The target is a DUF2141 domain-containing protein from Pseudomonas sp. TTU2014-080ASC.

Target: MGRQSYAGDVLVTVEGIQATATLYGALVNSTSGDWAQPALQVSRNEGETLHFADVPAGEYAIQVFQDLNGNAELDQSRRGVPLEPVGFSGNPSLFNGKPSADKARFEHGSADTQVSIRLRQPKKRN

Starting antibody Fv, with heavy (HC) and light (LC) chains each numbered sequentially: VH: EVQLVESGGGLVQPGGSLRLSCAASGFTFSNYSMTWVRQAPGKGLEWIGYIYKDGSKAYYASWAKSRSTISRDTSKNTVYLQMGSLRAEDMAVYYCARLGRFLKTPLRAWGQGTTVTVSS VL: AIRMTQSPSSFSASTGDRVTITCQASESTSDELSWYQQKPGKAPKLLIYYADVLESGVPSRFSGSGSGTDFTLTISSLQPEDFATYYCAQADSPTNEPAVFGGGTKVEIK

Modelled complex:
Amino acid sequence: MGRQSYAGDVLVTVEGIQATATLYGALVNSTSGDWAQPALQVSRNEGETLHFADVPAGEYAIQVFQDLNGNAELDQSRRGVPLEPVGFSGNPSLFNGKPSADKARFEHGSADTQVSIRLRQPKKRN
Amino acid sequence: EVQLVESGGGLVQPGGSLRLSCAASGFTFSNYSMTWVRQAPGKGLEWIGYIYKDGSKAYYASWAKSRSTISRDTSKNTVYLQMGSLRAEDMAVYYCARLGRFLKTPLRAWGQGTTVTVSS
Amino acid sequence: AIRMTQSPSSFSASTGDRVTITCQASESTSDELSWYQQKPGKAPKLLIYYADVLESGVPSRFSGSGSGTDFTLTISSLQPEDFATYYCAQADSPTNEPAVFGGGTKVEIK
Repeated sequence: MGRQSYAGDVLVTVEGIQATATLYGALVNSTSGDWAQPALQVSRNEGETLHFADVPAGEYAIQVFQDLNGNAELDQSRRGVPLEPVGFSGNPSLFNGKPSADKARFEHGSADTQVSIRLRQPKKRN
Repeated sequence: EVQLVESGGGLVQPGGSLRLSCAASGFTFSNYSMTWVRQAPGKGLEWIGYIYKDGSKAYYASWAKSRSTISRDTSKNTVYLQMGSLRAEDMAVYYCARLGRFLKTPLRAWGQGTTVTVSS
Repeated sequence: AIRMTQSPSSFSASTGDRVTITCQASESTSDELSWYQQKPGKAPKLLIYYADVLESGVPSRFSGSGSGTDFTLTISSLQPEDFATYYCAQADSPTNEPAVFGGGTKVEIK
């Protein structure tokens, strides 16, 4: 495991975890402009990291969520607001809701890329 | 209870068109992308296309792209499939299904299907 | 675009048999593979997703395994209600296909 491949890996460190649950991450091509397409890779882990292997050089975006109830679905309110912790590469503002993929973009070359993603916890309201 | 109910099947002539509806209930329709899948008699499942949750984009199999349109109407909780230039090989049961919000591949909710018969 | 080759296309089995069904992808894209059961006149039902995760409410005799290009559905002890056709499906991002289906495997009573 000490050798780099011709396509480096994308290694994600997820911050702000407050509960034990499976992390899911989806890697998409950011040039598509949104999250509509099937992911290029999906990664899952019980810990605080995600790993995407042998990713060709390019521009990408990552979204993550913590699957609190184990259904592998990102639970949402009727208004589309996430009910589970979510995060995006580049840690863009979530003030206006889910960012487009291009606002979460990062560049990946031929070497390994480190990405830090901070989870946003769902709000509670009366 | 999540429910998908397809309608609009029936007998069509070669060269004609089909217009199918899929009425959704038991979930927040606007949170989900929706897909159409068909199955010819005695054959396997064949993906047709899907429409993104907000209706802004639709994607189609290469064989369907030139003659198919998928649309949705959030006020009616309904997805539509329109297909023209029908041939005998378009005879099938047509299903709608709900895509996952994060992992697209798990199609957890399916309708019972509507049958399209193409007469010769 | 990936192509899913499913084997066998059909076979006969007895109640209590261990049944193994395979899917092979033409190229490795992801382990995001699902398995479905379909009975005559009914819509498909999801059994397994992400190659090896059992869908809620599906009996534990069903299991999935594999990665890369080779995936397996196993039924550890076949029950009368398991005589059906089984499909795998995998997403193909380059073609925007959320589900590229295998050709199906029909499990018939011996």

All structures and binding effects here come from computation, not experiment.

If the binder is given HC F102Y with LC S30D, E32P and N96S, it will likely bind far worse. HC Phe102, in CDR-H3, packs against the target's strand residues Tyr24, Gly25, Ala26, Gln63 and Phe65, where an added hydroxyl may fit poorly. The mutant has no reliable pose, however, and any of the mutations could be responsible.

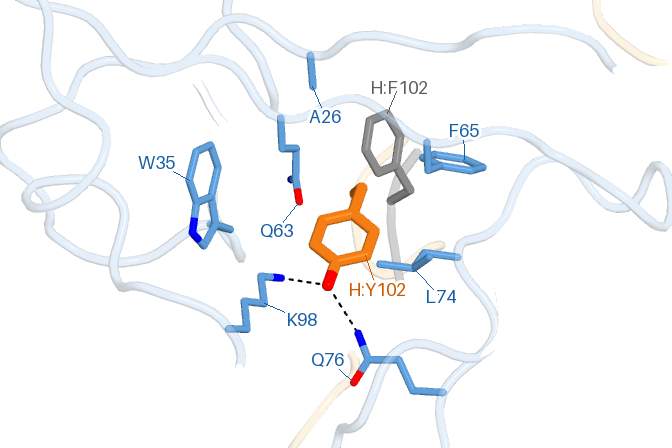
HC F102Y near target Ala26, Gln63 and Phe65, with the old side chain gray, the new orange and the target blue. The close-ups each come from a single predicted structure, whose polar contacts are dashed; the discussion ignores those that don't recur across predictions.

Carrying HC R108S, the binder is predicted to attach much less firmly. This CDR-H3 arginine forms a salt bridge with target Glu73 and hydrogen-bonds to the Asn71 backbone. Serine, short and neutral, keeps neither, and contacts elsewhere fall away too, suggesting that the arginine anchors the pose.

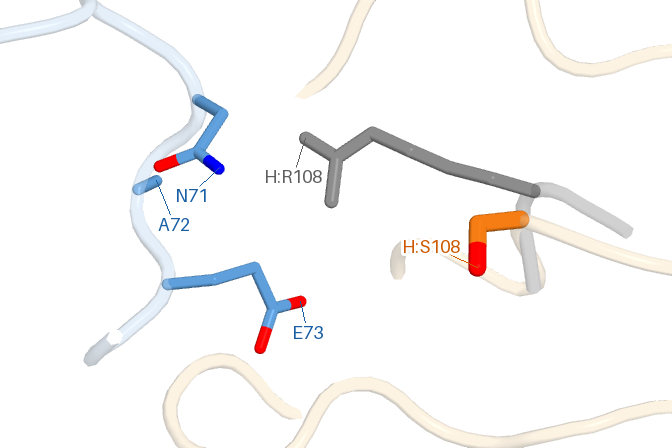
HC R108S beside target Asn71, Ala72 and Glu73.

If we introduce HC S33H and R101S, we expect tighter binding. In CDR-H3, serine gives up the arginine's salt bridge to target Asp75 but keeps a hydrogen bond to the Leu74 backbone. HC position 33, in CDR-H1, makes no lasting contact either way. Nearby, HC Lys104 gains a hold on target Trp35 and Ala36, so the loop may settle better. This mutant becomes the current lead.

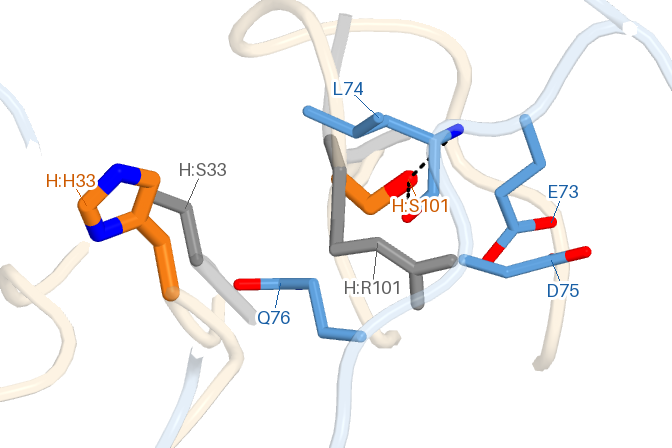
HC R101S and S33H, with target Glu73, Leu74, Asp75 and Gln76.

LC E32L with D92I: probable impairment. Leucine in CDR-L1 packs against target Val42 but cannot replace the glutamate's hydrogen bond to the Ala39 backbone. Isoleucine in CDR-L3 meets target Pro38, while LC Ala91 and Ser93 lose it. The new hydrophobic contacts apparently do not repay these losses.

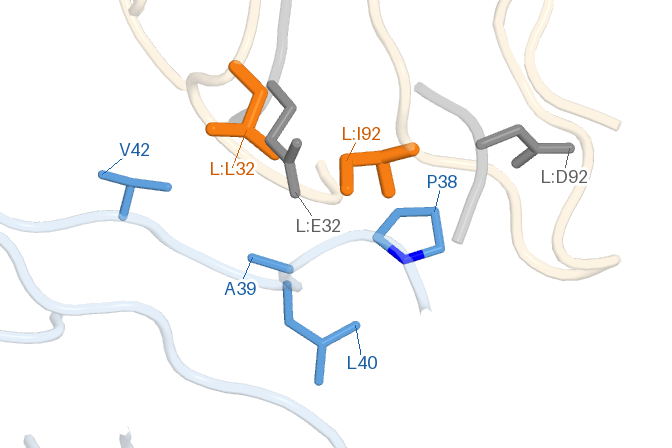
LC E32L and D92I, with target Pro38, Ala39 and Val42.

In silico, HC Y52M and R108Y with LC A91N and N96S should lower affinity sharply. No dependable pose emerges. Tyrosine cannot reproduce the HC Arg108 salt bridge to target Glu73, a plausible cause, though the CDR-L3 mutations also alter residues that rest on target Pro38 and Ala36.

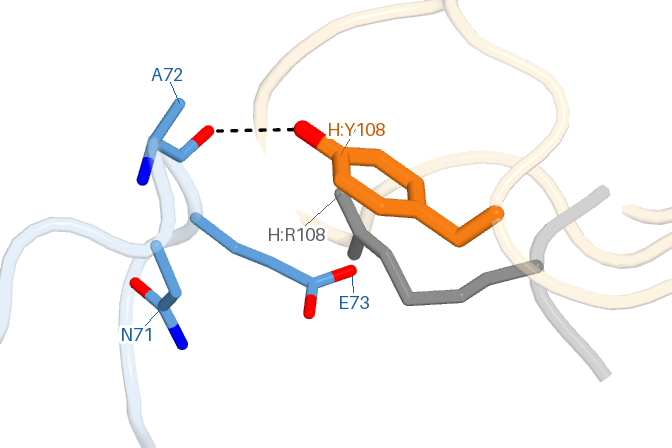
HC R108Y near target Asn71, Ala72 and Glu73.

The LC Y50H and A91M mutant looks, in the model, like a far worse binder than the current lead. In CDR-L2, histidine keeps the tyrosine's contact with target Tyr24 but trades Val42 for Arg44. Methionine still touches target Pro38, yet its bulk may displace LC Ser93, which loses its hydrogen bond to that residue's backbone.

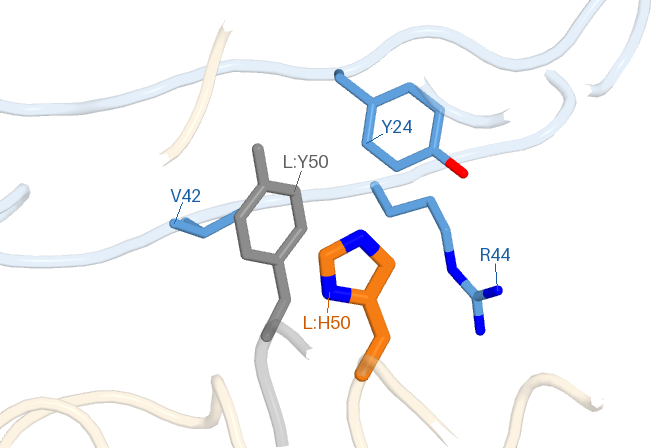
LC Y50H against target Tyr24, Val42 and Arg44.

Given HC Y52D and R108N, the binder will likely bind far worse. Asparagine still hydrogen-bonds to target Glu73, but without a complementary charge. In CDR-H2, aspartate puts a negative charge beside target Asp34, which the tyrosine only grazed. Both changes look electrostatically unfavorable.

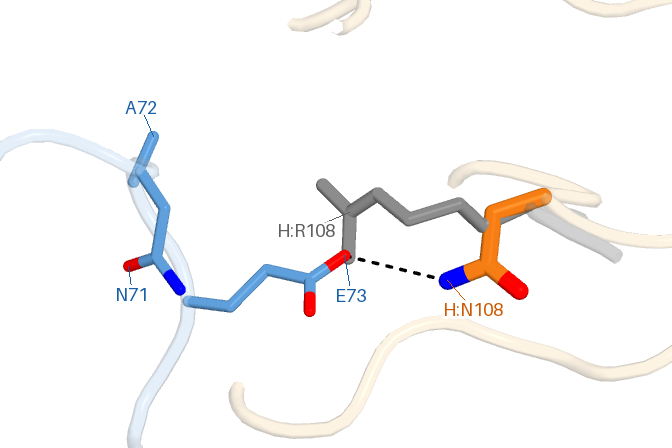
HC R108N with target Asn71, Ala72 and Glu73.

Carrying HC N31S and F102P, the binder should attach much less firmly. The model cannot place it with confidence. The mutations remove both the phenyl ring lying on the target's strands and a CDR-H1 asparagine that hydrogen-bonds to the backbone of target Ser77 and Gly80.

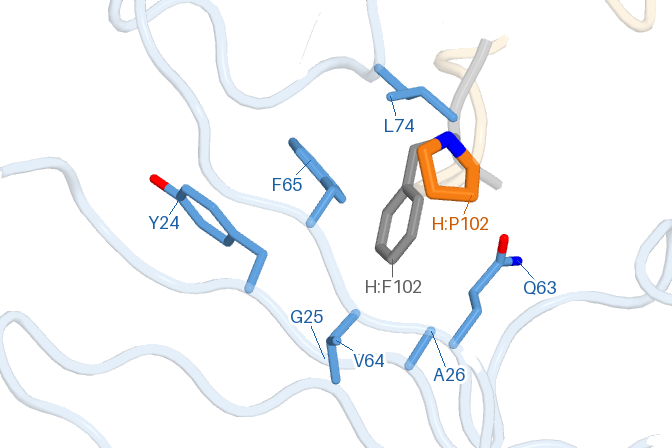
HC F102P with target Tyr24, Ala26, Gln63 and Phe65.

If we introduce HC Y50D and LC S93D, the prediction is much looser binding, with no trustworthy pose. HC Tyr50, in CDR-H2, only brushes target Ala36, while LC Ser93 hydrogen-bonds to the Pro38 backbone. Carboxylates may be costly to bury against this uncharged stretch, and they cannot donate a hydrogen bond to a backbone carbonyl.

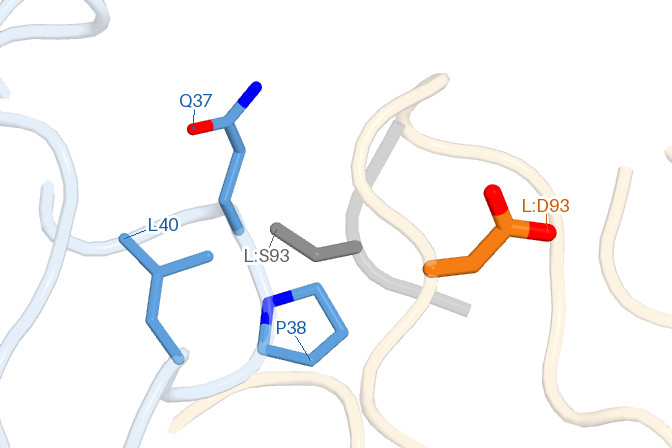
LC S93D, laid onto the earlier design's pose, near target Gln37, Pro38 and Leu40.

HC Y50W, R98H and S101M with LC D31F: probable impairment. Phenylalanine in CDR-L1 spreads over target Tyr24, Val42, Ser43 and Arg44, but forfeits a hydrogen bond to the Val42 backbone. In CDR-H3, histidine loses a salt bridge to target Glu73 and methionine loses the Leu74 backbone bond. Tryptophan hardly reaches target Ala36. Added packing again seems a poor trade for polar contacts.

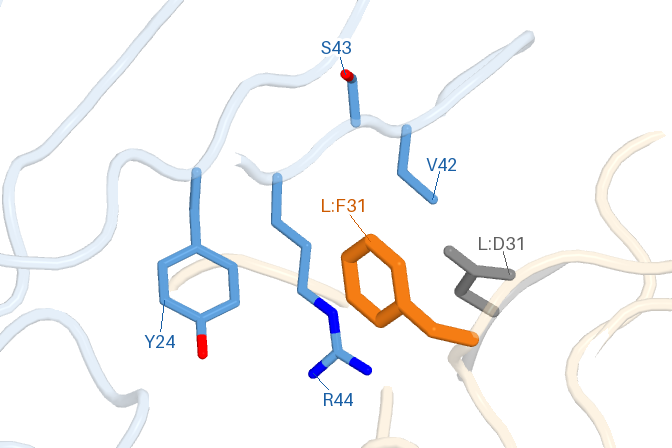
LC D31F, with the old binder laid onto the new pose, beside target Tyr24, Val42, Ser43 and Arg44.

In silico, HC R98A and F102L with LC Y49A and Y50G should greatly lower affinity, and the pose becomes uncertain. Together they remove a salt bridge to target Glu73 and three aromatic rings, including framework LC Tyr49 on target Ala72. Their separate costs cannot be told apart.

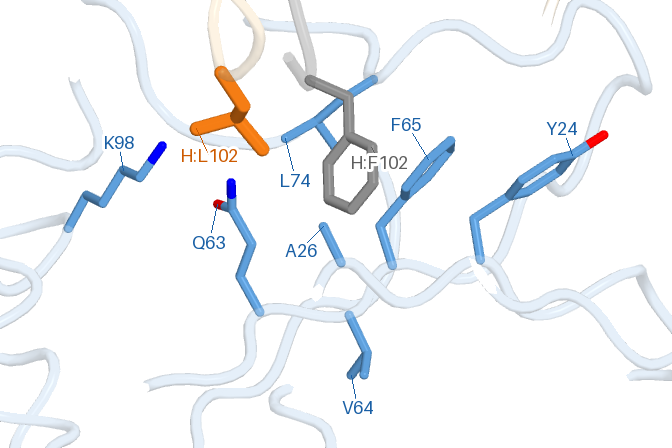
HC F102L, laid onto the earlier design's pose, near target Tyr24, Ala26, Gln63 and Phe65.

The LC N96L and E97H mutant is predicted to bind about as well as the current lead, which stays. Leucine packs on target Gln37 where asparagine packed on Ala36, and histidine skims Pro38 just as glutamate did. These CDR-L3 positions seem tolerant.

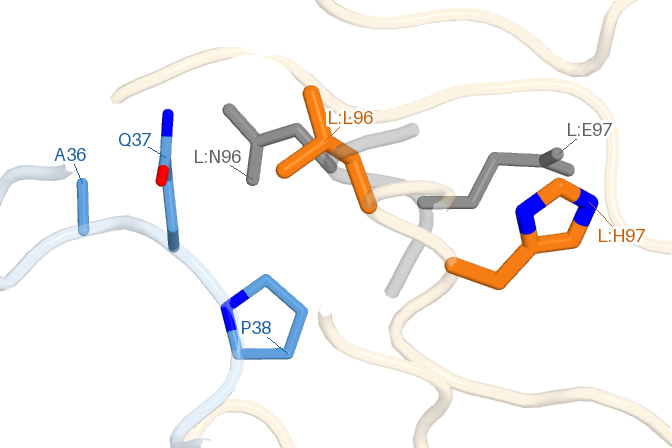
LC N96L and E97H beside target Ala36, Gln37 and Pro38.

If the binder is given HC F102P alone, it will likely bind far worse. Proline touches target Gln63, Phe65 and Leu74 but abandons Tyr24, Gly25, Ala26 and Val64. New hydrogen bonds elsewhere do not compensate. This isolates HC position 102 as critical, probably because a broad, nonpolar ring covers these strands so well.

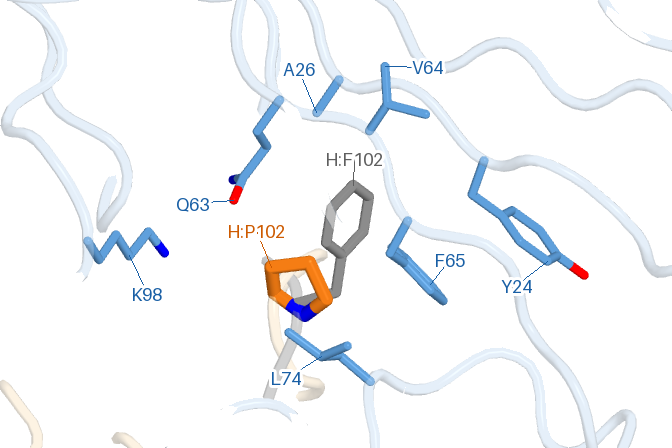
HC F102P against target Tyr24, Ala26, Gln63, Val64 and Phe65.

Carrying HC K104L, the binder is expected to attach more firmly. The CDR-H3 lysine hydrogen-bonds to the target's Trp35 backbone and packs on Ala36, whereas leucine rests on Gln37 and Pro38. The lysine has no salt bridge, so an uncharged side chain may be easier to bury here. This mutant becomes the current lead.

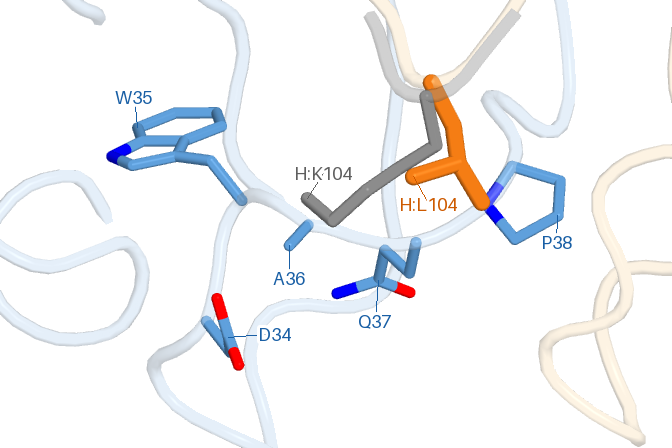
HC K104L along the target loop from Asp34 to Pro38.

If we introduce LC S93G, predicted binding holds about steady. In the current lead this CDR-L3 serine only grazes target Pro38 and Leu40, so there is apparently little to lose, although LC Glu32 drops its bond to the target's Ala39 backbone. The mutation is not kept.

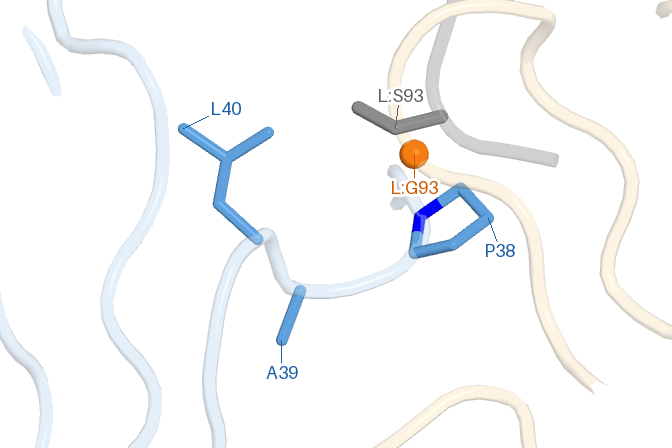
LC S93G near target Pro38, Ala39 and Leu40.

HC L104N and P106L with LC E32Q and P98L: probable improvement. Asparagine, still uncharged, hydrogen-bonds to the backbone of target Trp35 and Ala36. Glutamine bonds to the backbone of both Ala39 and Leu40 and packs on Val42. Amides can donate and accept hydrogen bonds, which may suit this exposed backbone. The new CDR-H3 and CDR-L3 leucines make little or no contact, and no single mutation can be credited. All four are kept.

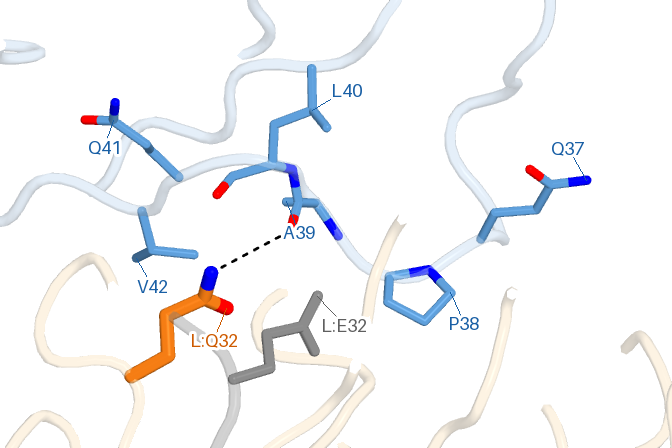
LC E32Q with target Ala39, Leu40 and Val42.

That mutant is the best overall, predicted to bind far better than the start. It carries HC S33H, R101S, K104N and P106L with LC E32Q and P98L.

Final design: VH: EVQLVESGGGLVQPGGSLRLSCAASGFTFSNYHMTWVRQAPGKGLEWIGYIYKDGSKAYYASWAKSRSTISRDTSKNTVYLQMGSLRAEDMAVYYCARLGSFLNTLLRAWGQGTTVTVSS VL: AIRMTQSPSSFSASTGDRVTITCQASESTSDQLSWYQQKPGKAPKLLIYYADVLESGVPSRFSGSGSGTDFTLTISSLQPEDFATYYCAQADSPTNELAVFGGGTKVEIK

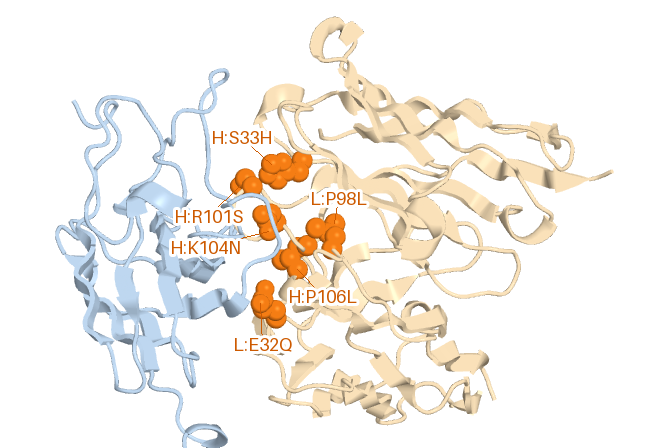
The final complex, with the target pale blue, the binder pale orange and side chains that differ from the start as orange spheres.

For this target, the predictions favor two anchors: phenylalanine at HC 102, covering target Tyr24 to Ala26 and Gln63 to Phe65, and arginine at HC 108, paired with target Glu73. With less direct evidence, they support keeping HC Arg98 on the same glutamate, LC Tyr50 on target Val42 and a small serine at HC 101 beside the target's Leu74 backbone.

Along target Trp35 to Leu40, they favor uncharged side chains: leucine or asparagine at HC 104 and glutamine at LC 32. LC 96 and 97 appear forgiving, and LC 93 accepts glycine. They argue against replacing either anchor and, from combined mutations only, against adding acids near target Asp34 to Pro38, enlarging LC Ala91, or giving up several polar contacts for hydrophobic bulk.